# Reading a Nanobody Interface on a Bacterial Regulator

The surface covered here is a greasy strip of β-strand edged with arginines, with a few acidic residues in the loops around it. It belongs to an anti-anti-sigma factor from *Nocardia*, and the binder is a nanobody. Nothing was tested at the bench: the structures and the effects on binding are all model predictions.

Target: MRAEGLPVHGCAGVRAVVDRDCGGECVVVWVSGEVDLCGASDFAAAIAAAQWPARRSGRMVIDLRTLSLFGAAGLHVLADIQRWCARERVRLWILADGAAVIGPLRATGLDNHLCVVGGTRPRSGG

Starting nanobody: QVQLVESGGGLVQVGGSLRLSCVVSGSISSKNVMGWYRQAPGKRREMVADIFDDGFKIYAGSVKGRFTISRDNAKKTSYLQMNNVKPEDTGVYYCRLLDDDGYWGQGTQVTVSS

Computed backbone of the complex, before any changes:
């Protein structure tokens, strides 16, 4: 039974979709929204759902290009999956774009242990 | 300095085909992804296709089976072959390069008409 309390100021949700349709060559985890304390469990769940197919394929791509926020809880999830991928010999790629993800990765040094593709360079036009 | 130049956009009839090209000038890191995005008026720019430096490809669900991305590493060029185009494919198509940083092209207009 679930008790209904007063709403807390909302955690922005995360949407994560596991795509196994890469011809058996990859599993892609598409992630959008905000990965803060509230969103980290959904992020972790999507990663967990992707682990078995990724062990079979040998490659996992985590696409963070549309995230607007990536907090410490999300970094812990990435650190965990990085260690798992290294142990299971799964190639892990992180696609990132902009400071919301790349900034935290660099600030913690986690980018030194990940294959991160993307940057924070300002683009022309817009 | 890295610059991306798209070409091949234009008018195409429903069910027709069009091929877009994107040439990268400047240095590209060995680990990279070249991609195509599109933006219809009033909508967010959305990913269409990516191709990794080793040839691995990812497609948006809306274009799977109709579009094919390819690359020629020697020419630093990516291609987007658009087959069986639909009115929903109308928009500005942008080339994107992700390596140690991220770069956009200027865009090329694709208009699908009946």
């Amino acid at each position: 039974m679930r008790a209904e309390g007063l709403p807390v100021h909302g955690c922005a949700g995360v949407r994560a979709v596991v795509d196994r349709d890469c011809g058996g060559e990859c599993v892609v985890v598409w992630v959008s929204g905000e990965v803060d304390l509230c969103g980290a469990s959904d992020f972790a769940a999507a990663i967990a759902a992707a682990q078995w197919p990724a062990r079979r394929s040998g490659r996992m791509v985590i696409d963070l290009r549309t995230l607007s926020l990536f907090g410490a809880a999300g970094l812990h999830v990435l650190a965990d999956i990085q260690r798992w991928c290294a142990r299971e010999r799964v190639r892990l790629w992180i696609l990132a774009d902009g400071a919301a993800v790349i900034g935290p990765l660099r600030a913690t040094g986690l980018d030194n242990h990940l294959c991160v593709v993307g940057g924070t360079r300002p683009r022309s036009g817009g | 300095q890295v610059q991306l130049v798209e070409s091949g956009g234009g008018l195409v009839q429903v069910g027709g085909s069009l091929r877009l090209s994107c040439v990268v000038s400047g240095s590209i890191s060995s680990k990279n992804v070249m991609g195509w995005y599109r933006q219809a008026p009033g909508k967010r720019r959305e990913m269409v296709a990516d191709i990794f430096d080793d040839g691995f490809k990812i497609y948006a669900g809306s274009v799977k089976g109709r579009f094919t991305i390819s690359r020629d590493n020697a020419k630093k060029t990516s291609y987007l072959q658009m087959n069986n185009v639909k009115p929903e494919d109308t928009g500005v198509y942008y080339c994107r390069l992700l390596d140690d940083d991220g770069y956009w092209g200027q865009g090329t207009q694709v208009t699908v008409s009946s």

On the target, V28, W30, V61, W93 and L95 formed the nonpolar strip. R59, R65, R91, R121 and R123 supplied positive charge, and D19, D21, E25 and D97 negative charge. In the starting nanobody, CDR2 lay across the strip: F52 sat against the target's V61, W93 and L95, while D50 and D54 paired with its arginines. CDR3 ran along the target's G118 to R123, and CDR1 touched C115 and V117. Each mutant below was compared with the reference, the best design so far.

## 1. V33L

This change in CDR1 swapped valine for leucine, which is also nonpolar but larger. The mutant was inferior by the score, so the reference stayed. V33 had rested against the target's V117; L33 moved to L95 instead. Elsewhere, the binder's D101 lost its side-chain hydrogen bond to the backbone of the target's R121. The extra bulk probably fitted poorly in this spot.

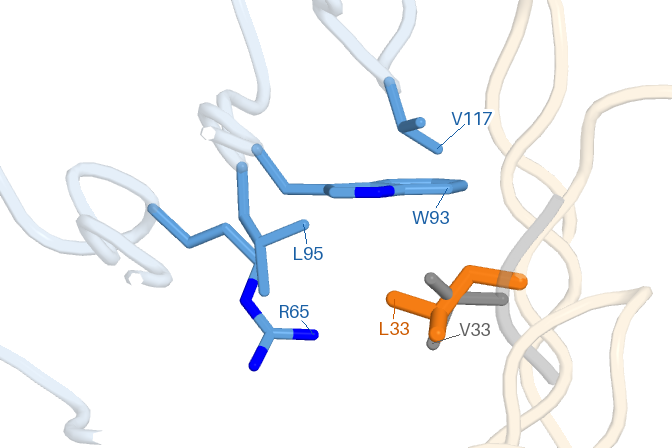
Close-up of V33L, old side chain gray and new one orange, with the target's R65, W93, L95 and V117 in blue. Dashes in these pictures mark polar contacts in a single prediction; the text counts only contacts that most of the models share.

## 2. G102R

In CDR3, glycine, which has no side chain, became a long, positively charged arginine. Predicted binding was weaker, and the reference was kept. G102 had only grazed the target's G118, G119 and R121. R102 did gain a salt bridge with the target's D97, but D101 lost its contacts with R121. A likely reason is that new positive charge was unwelcome so near the target's own arginine.

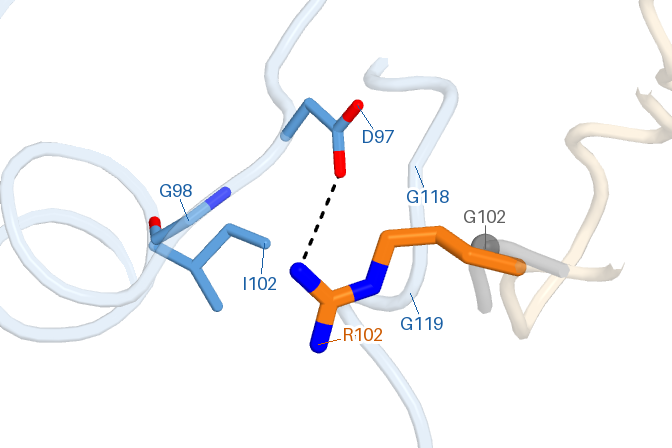
Close-up of G102R with the target's D97, G98, I102, G118 and G119.

## 3. K31S + D99N + G102S

Three changes came together: lysine to serine in CDR1, and aspartate to asparagine and glycine to serine in CDR3. This mutant was superior by the score and became the reference, carrying all three forward. K31 had lain against the target's C115, whereas S31 met W93. Residue 99 kept its backbone-to-backbone hydrogen bond with G118, and S102 still made only light contact. V33 gained W93, while D54 lost its salt bridge with R91. The contacts do not show which change helped.

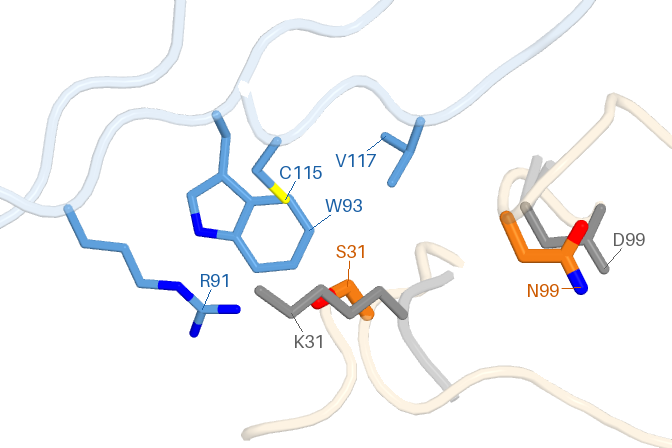
Close-up of K31S and D99N with the target's R91, W93, C115 and V117.

## 4. Y103N

Here a large aromatic residue in CDR3 gave way to a small polar one. The mutant was inferior by the score, and Y103 remained in the reference. Y103 had lain against the target's R121; N103 held no lasting contact. D101 also lost its hydrogen bonds to the backbone of T120 and R121, although D54 regained its salt bridge with R91. Asparagine was probably too small to replace the tyrosine's contact.

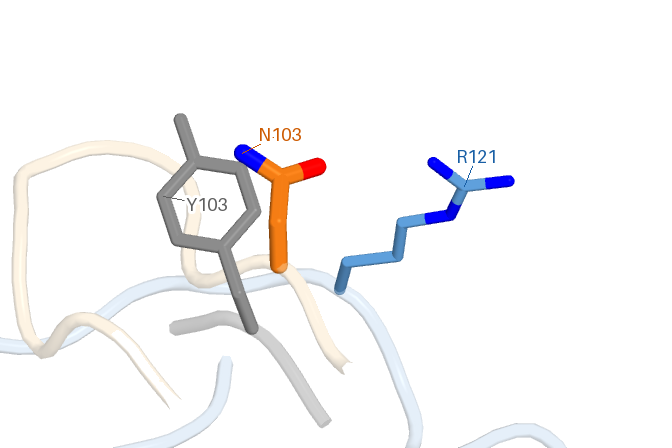
Close-up of Y103N with the target's R121.

## 5. N99S

Another CDR3 change replaced asparagine with serine, a smaller polar residue. Predicted binding was about the same, so the reference did not change. Both residues made the same backbone-to-backbone hydrogen bond with the target's G118. Because that bond does not involve the side chain, the swap may have mattered little.

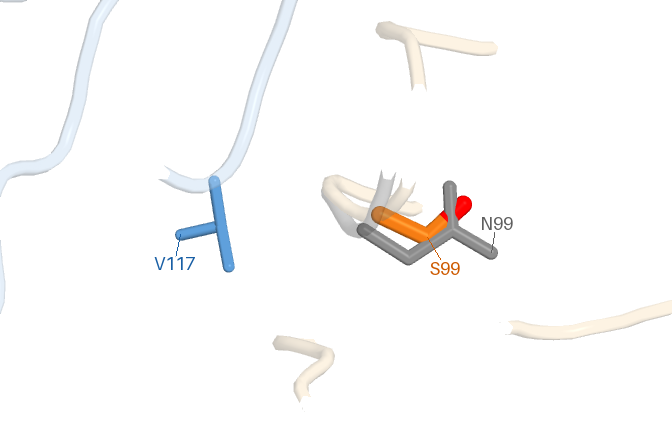
Close-up of N99S with the target's V117.

## 6. S31G + N32Q + Y103L

This mutant removed the serine side chain at 31, lengthened the polar residue at 32, and put leucine in place of tyrosine at 103. It was far inferior by the score and was set aside. The whole binder shifted. S31 had touched the target's W93 and N32 had grazed it, but G31 and Q32 reached nothing steadily. L103 only skimmed R123, where Y103 had held R121. F52 also lost V61 and L95. The shift probably accounts for much of the loss, but its cause cannot be assigned to one change.

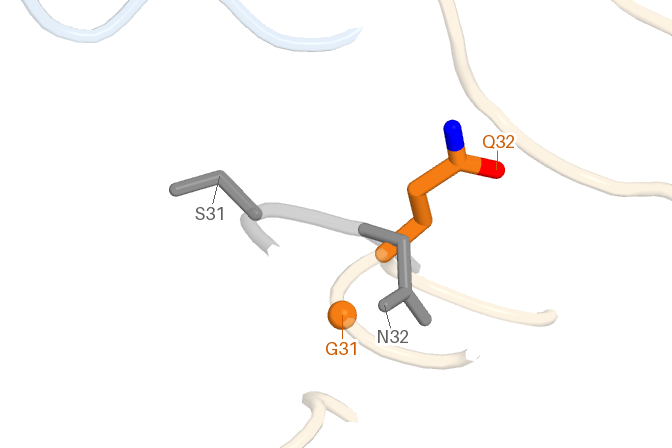
Close-up of S31G and N32Q, with the old binder laid onto the new pose and no target residue close enough to be drawn.

## 7. S31K + F56I + Y103R

Lysine returned at 31, CDR2's phenylalanine 56 became isoleucine, and tyrosine 103 became arginine. The mutant came out level with the reference, which was retained. K31 went back to the target's C115. F56 had covered C22, C26 and R59; I56 covered E25 and R59. R103 sat near the like-charged R121. V33 gained V117, but N99 lost its backbone hydrogen bond with G118. Gains and losses may have cancelled, so no single change can be judged.

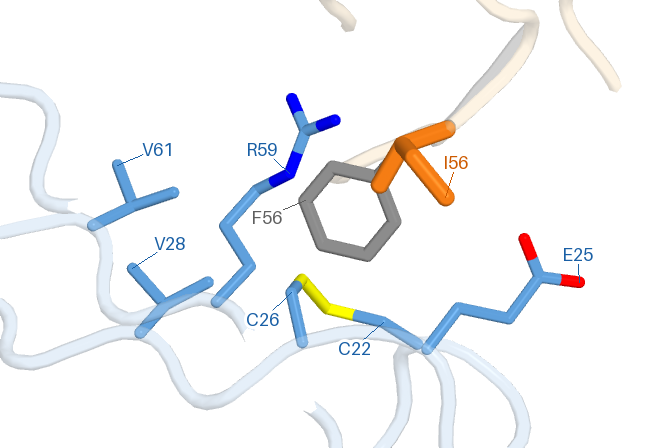
Close-up of F56I with the target's C22, E25, C26, V28, R59 and V61.

## 8. D101G

Glycine replaced a CDR3 aspartate, removing both its side chain and its charge. Predicted binding was far weaker, and D101 stayed. Its side chain had made hydrogen bonds to the backbone of the target's T120 and R121; G101 merely brushed G118, G119 and R121. D54 regained R91, which evidently did not compensate. The loss of a negative, hydrogen-bonding side chain beside an arginine is the likely reason.

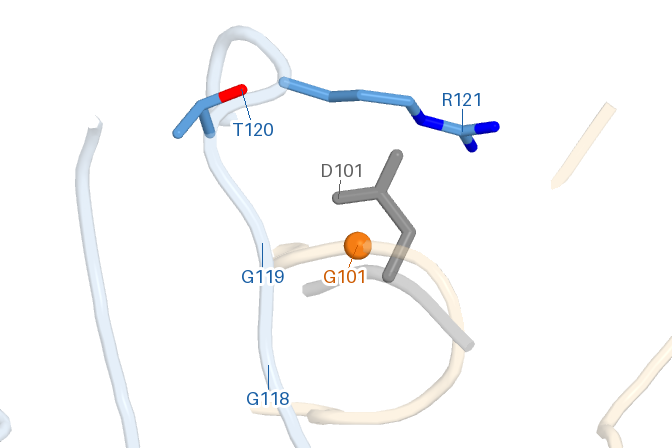
Close-up of D101G with the target's G118, G119, T120 and R121.

## 9. I58F

This CDR2 change exchanged isoleucine for the larger, aromatic phenylalanine. The mutant was inferior by the score, leaving the reference in place. I58 had rested against the target's V28 and W30, but F58 kept only W30, and the neighboring M47 lost its own contact there. The bigger ring probably crowded this part of the strip.

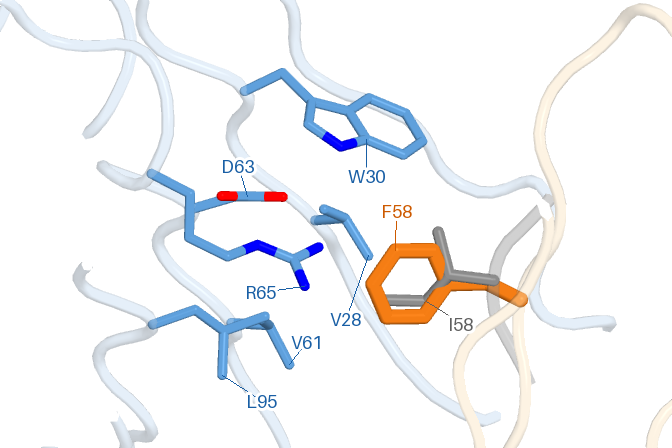
Close-up of I58F with the target's V28, W30, V61, D63, R65 and L95.

## 10. D54N

Asparagine is nearly the same size as aspartate but uncharged, so this CDR2 change chiefly tested charge. Predicted binding was far weaker, and D54 was kept. D54 had formed a salt bridge with the target's R59. The model gave no trustworthy placement for the mutant, so its contacts cannot be read. Loss of the negative charge is the likeliest explanation.

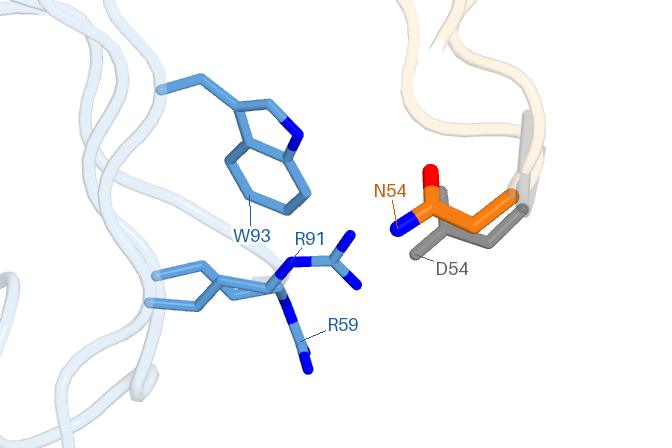
Close-up of D54N with the target's R59, R91 and W93.

## 11. F52Y

Tyrosine adds one hydroxyl group to phenylalanine, here in CDR2. The mutant was far inferior by the score, and the reference held. F52 had been surrounded by the target's nonpolar V61, W93 and L95. The mutant's placement was again too uncertain to interpret, but a polar group probably suited this greasy site badly.

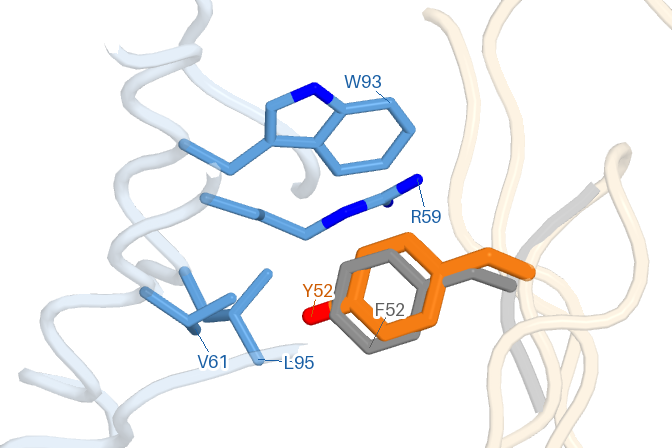
Close-up of F52Y with the target's R59, V61, W93 and L95.

## 12. N99G

Glycine took the place of asparagine in CDR3, leaving no side chain at 99. This mutant was superior by the score and became the new reference, so G99 was carried forward alongside S31 and S102. The backbone-to-backbone hydrogen bond with the target's G118 survived, and D54 regained its salt bridge with R91. That salt bridge also appeared in inferior mutants, so it cannot explain the gain by itself. The side chain at 99 was probably dispensable.

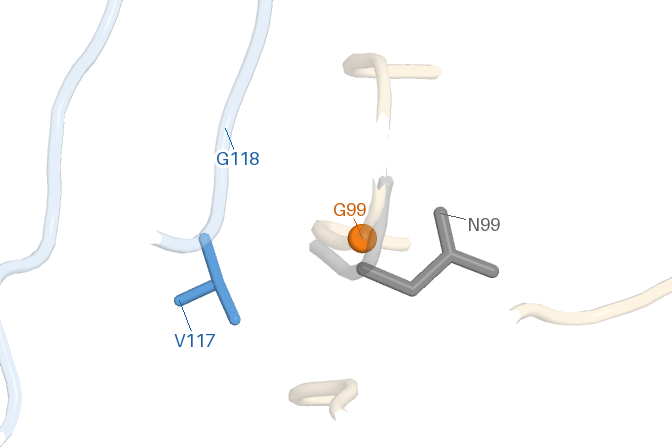
Close-up of N99G with the target's V117 and G118.

## 13. N32D

In CDR1, a neutral asparagine became a negatively charged aspartate of similar size. Predicted binding was far weaker, and N32 was retained. N32 had only grazed the target's W93 and V117, and the mutant had no reliable pose. A charge beside these nonpolar residues was probably unfavorable.

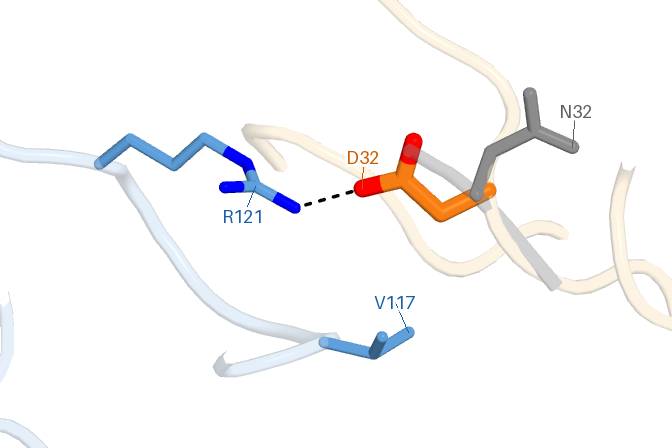
Close-up of N32D with the target's V117 and R121.

## 14. D101Q

Glutamine at this CDR3 position is longer than aspartate and still polar, but has no charge. The mutant was inferior by the score, so D101 remained. Q101 just grazed the target's G118, and the hydrogen bonds to the backbone of T120 and R121 were gone. Y103 also left R121, and W104 left R123. As with D101G, losing the negative charge near R121 probably hurt.

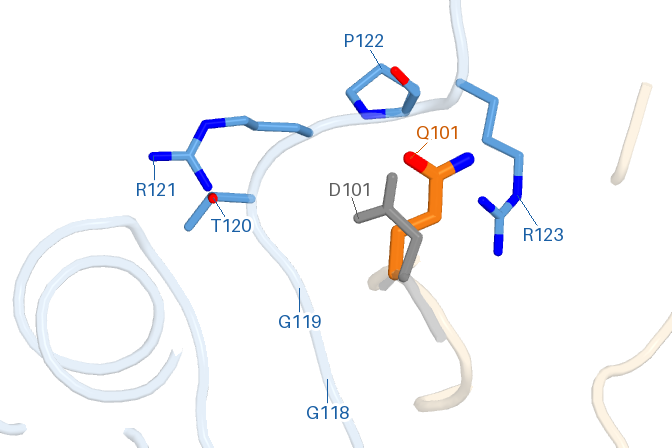
Close-up of D101Q with the target's G118, G119, T120, R121, P122 and R123.

## 15. S31Y + F56Y + L98R

Tyrosine went in at 31 and 56, and arginine replaced leucine 98 in CDR3. Predicted binding was far weaker, and none of the three was kept. S31 had touched the target's W93; F56 had covered C22, E25, C26 and R59; L98 had rested against R65, V117 and G118. The mutant had no dependable pose. Positive charge beside R65 is a plausible problem, but the changes were not separated.

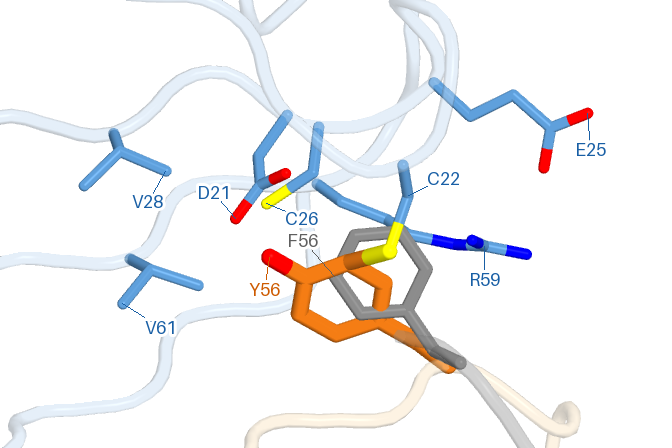
Close-up of F56Y with the target's D21, C22, E25, C26, V28, R59 and V61.

## 16. F52Y + L98Y + Y103H

F52Y came back, now with tyrosine at 98 and histidine at 103. The mutant was far inferior by the score, and the reference stood. Its pose was unreliable, so the fate of F52's nonpolar contacts, L98's contact with the target's V117 and Y103's with R121 is unknown. F52Y alone had already done comparable harm, so the other two changes remain unjudged.

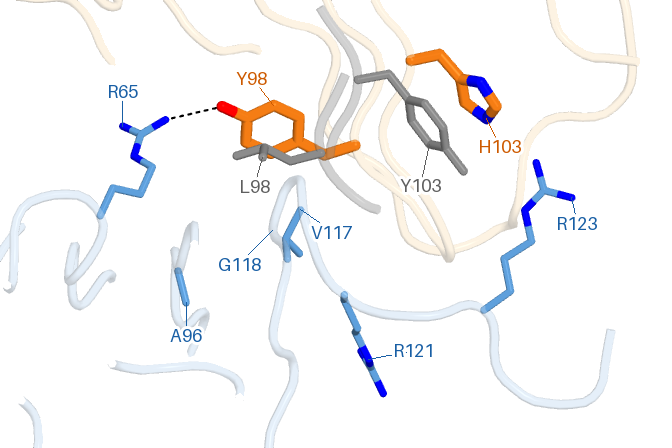
Close-up of L98Y and Y103H with the target's R65, A96, V117, G118, R121 and R123.

## 17. D54Y

This time CDR2's aspartate 54 became a large, uncharged aromatic residue. Predicted binding was far weaker, and D54 was kept. Its salt bridges with the target's R59 and R91 disappeared. Y54 did lie against R59 and W93, but F56 was displaced from E25 and R59 toward V28. As with D54N, the missing negative charge is the likely cause.

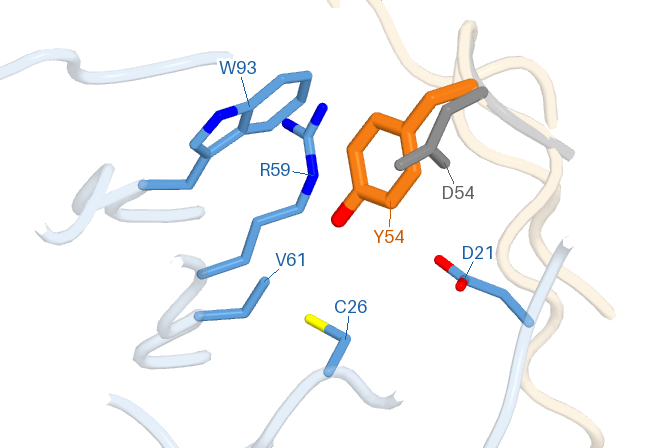
Close-up of D54Y, with the old binder laid onto the new pose and the target's D21, C26, R59, V61 and W93.

## 18. F56L

Leucine, nonpolar but smaller and not aromatic, replaced phenylalanine in CDR2. This mutant was superior by the score and became the reference, with L56 added to the earlier changes. L56 kept contact with the target's E25, C26 and R59 but gave up C22. The contacts alone do not explain the gain; a smaller nonpolar side chain may simply fit better.

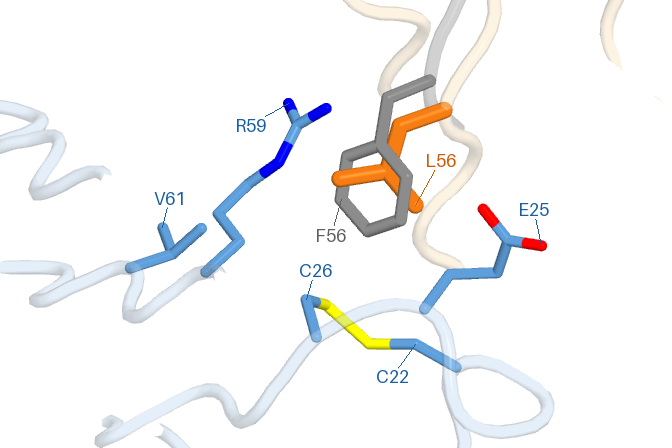
Close-up of F56L with the target's C22, E25, C26, R59 and V61.

## What this target wants from a binder

The best design overall was this last mutant, which carried K31S, D99G, G102S and F56L. Its predicted binding was far stronger than the starting nanobody's.

Final nanobody: QVQLVESGGGLVQVGGSLRLSCVVSGSISSSNVMGWYRQAPGKRREMVADIFDDGLKIYAGSVKGRFTISRDNAKKTSYLQMNNVKPEDTGVYYCRLLGDDSYWGQGTQVTVSS

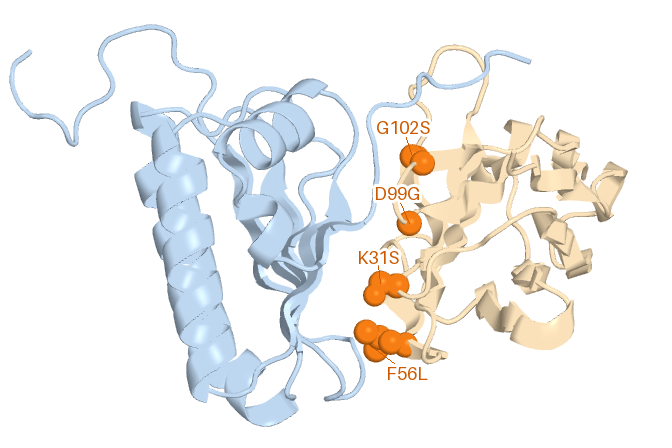
The whole final complex, target pale blue and binder pale orange, with the side chains that differ from the start as orange spheres.

The predictions favor a nonpolar center ringed by well-placed charge. At 52, they favor phenylalanine against the target's V61, W93 and L95, and even an added hydroxyl was costly. V33 and I58 were each better than a larger nonpolar residue. At 56, leucine was preferred to phenylalanine; isoleucine and tyrosine were tried only in combinations.

Negative charge matters at two positions. D54 faces the target's R59 and R91, and neither asparagine nor tyrosine could replace it. D101 serves R121 and the nearby backbone, and both glycine and glutamine were inferior. Extra charge elsewhere was not automatically useful: N32D and G102R both weakened predicted binding.

At 99, the backbone contact with G118 seems to matter more than the side chain, and glycine was favored. Tyrosine at 103 was preferred to asparagine, while its other replacements were never tested alone. L98 is best left nonpolar as a precaution, since both of its replacements came in failed combinations. The separate benefits of S31 and S102 are also unresolved.

D50 facing R65, K64 facing D19 and D21, and R96 facing D97 complete the charged rim. None of these three was varied, so keeping them is a sensible default rather than a tested lesson.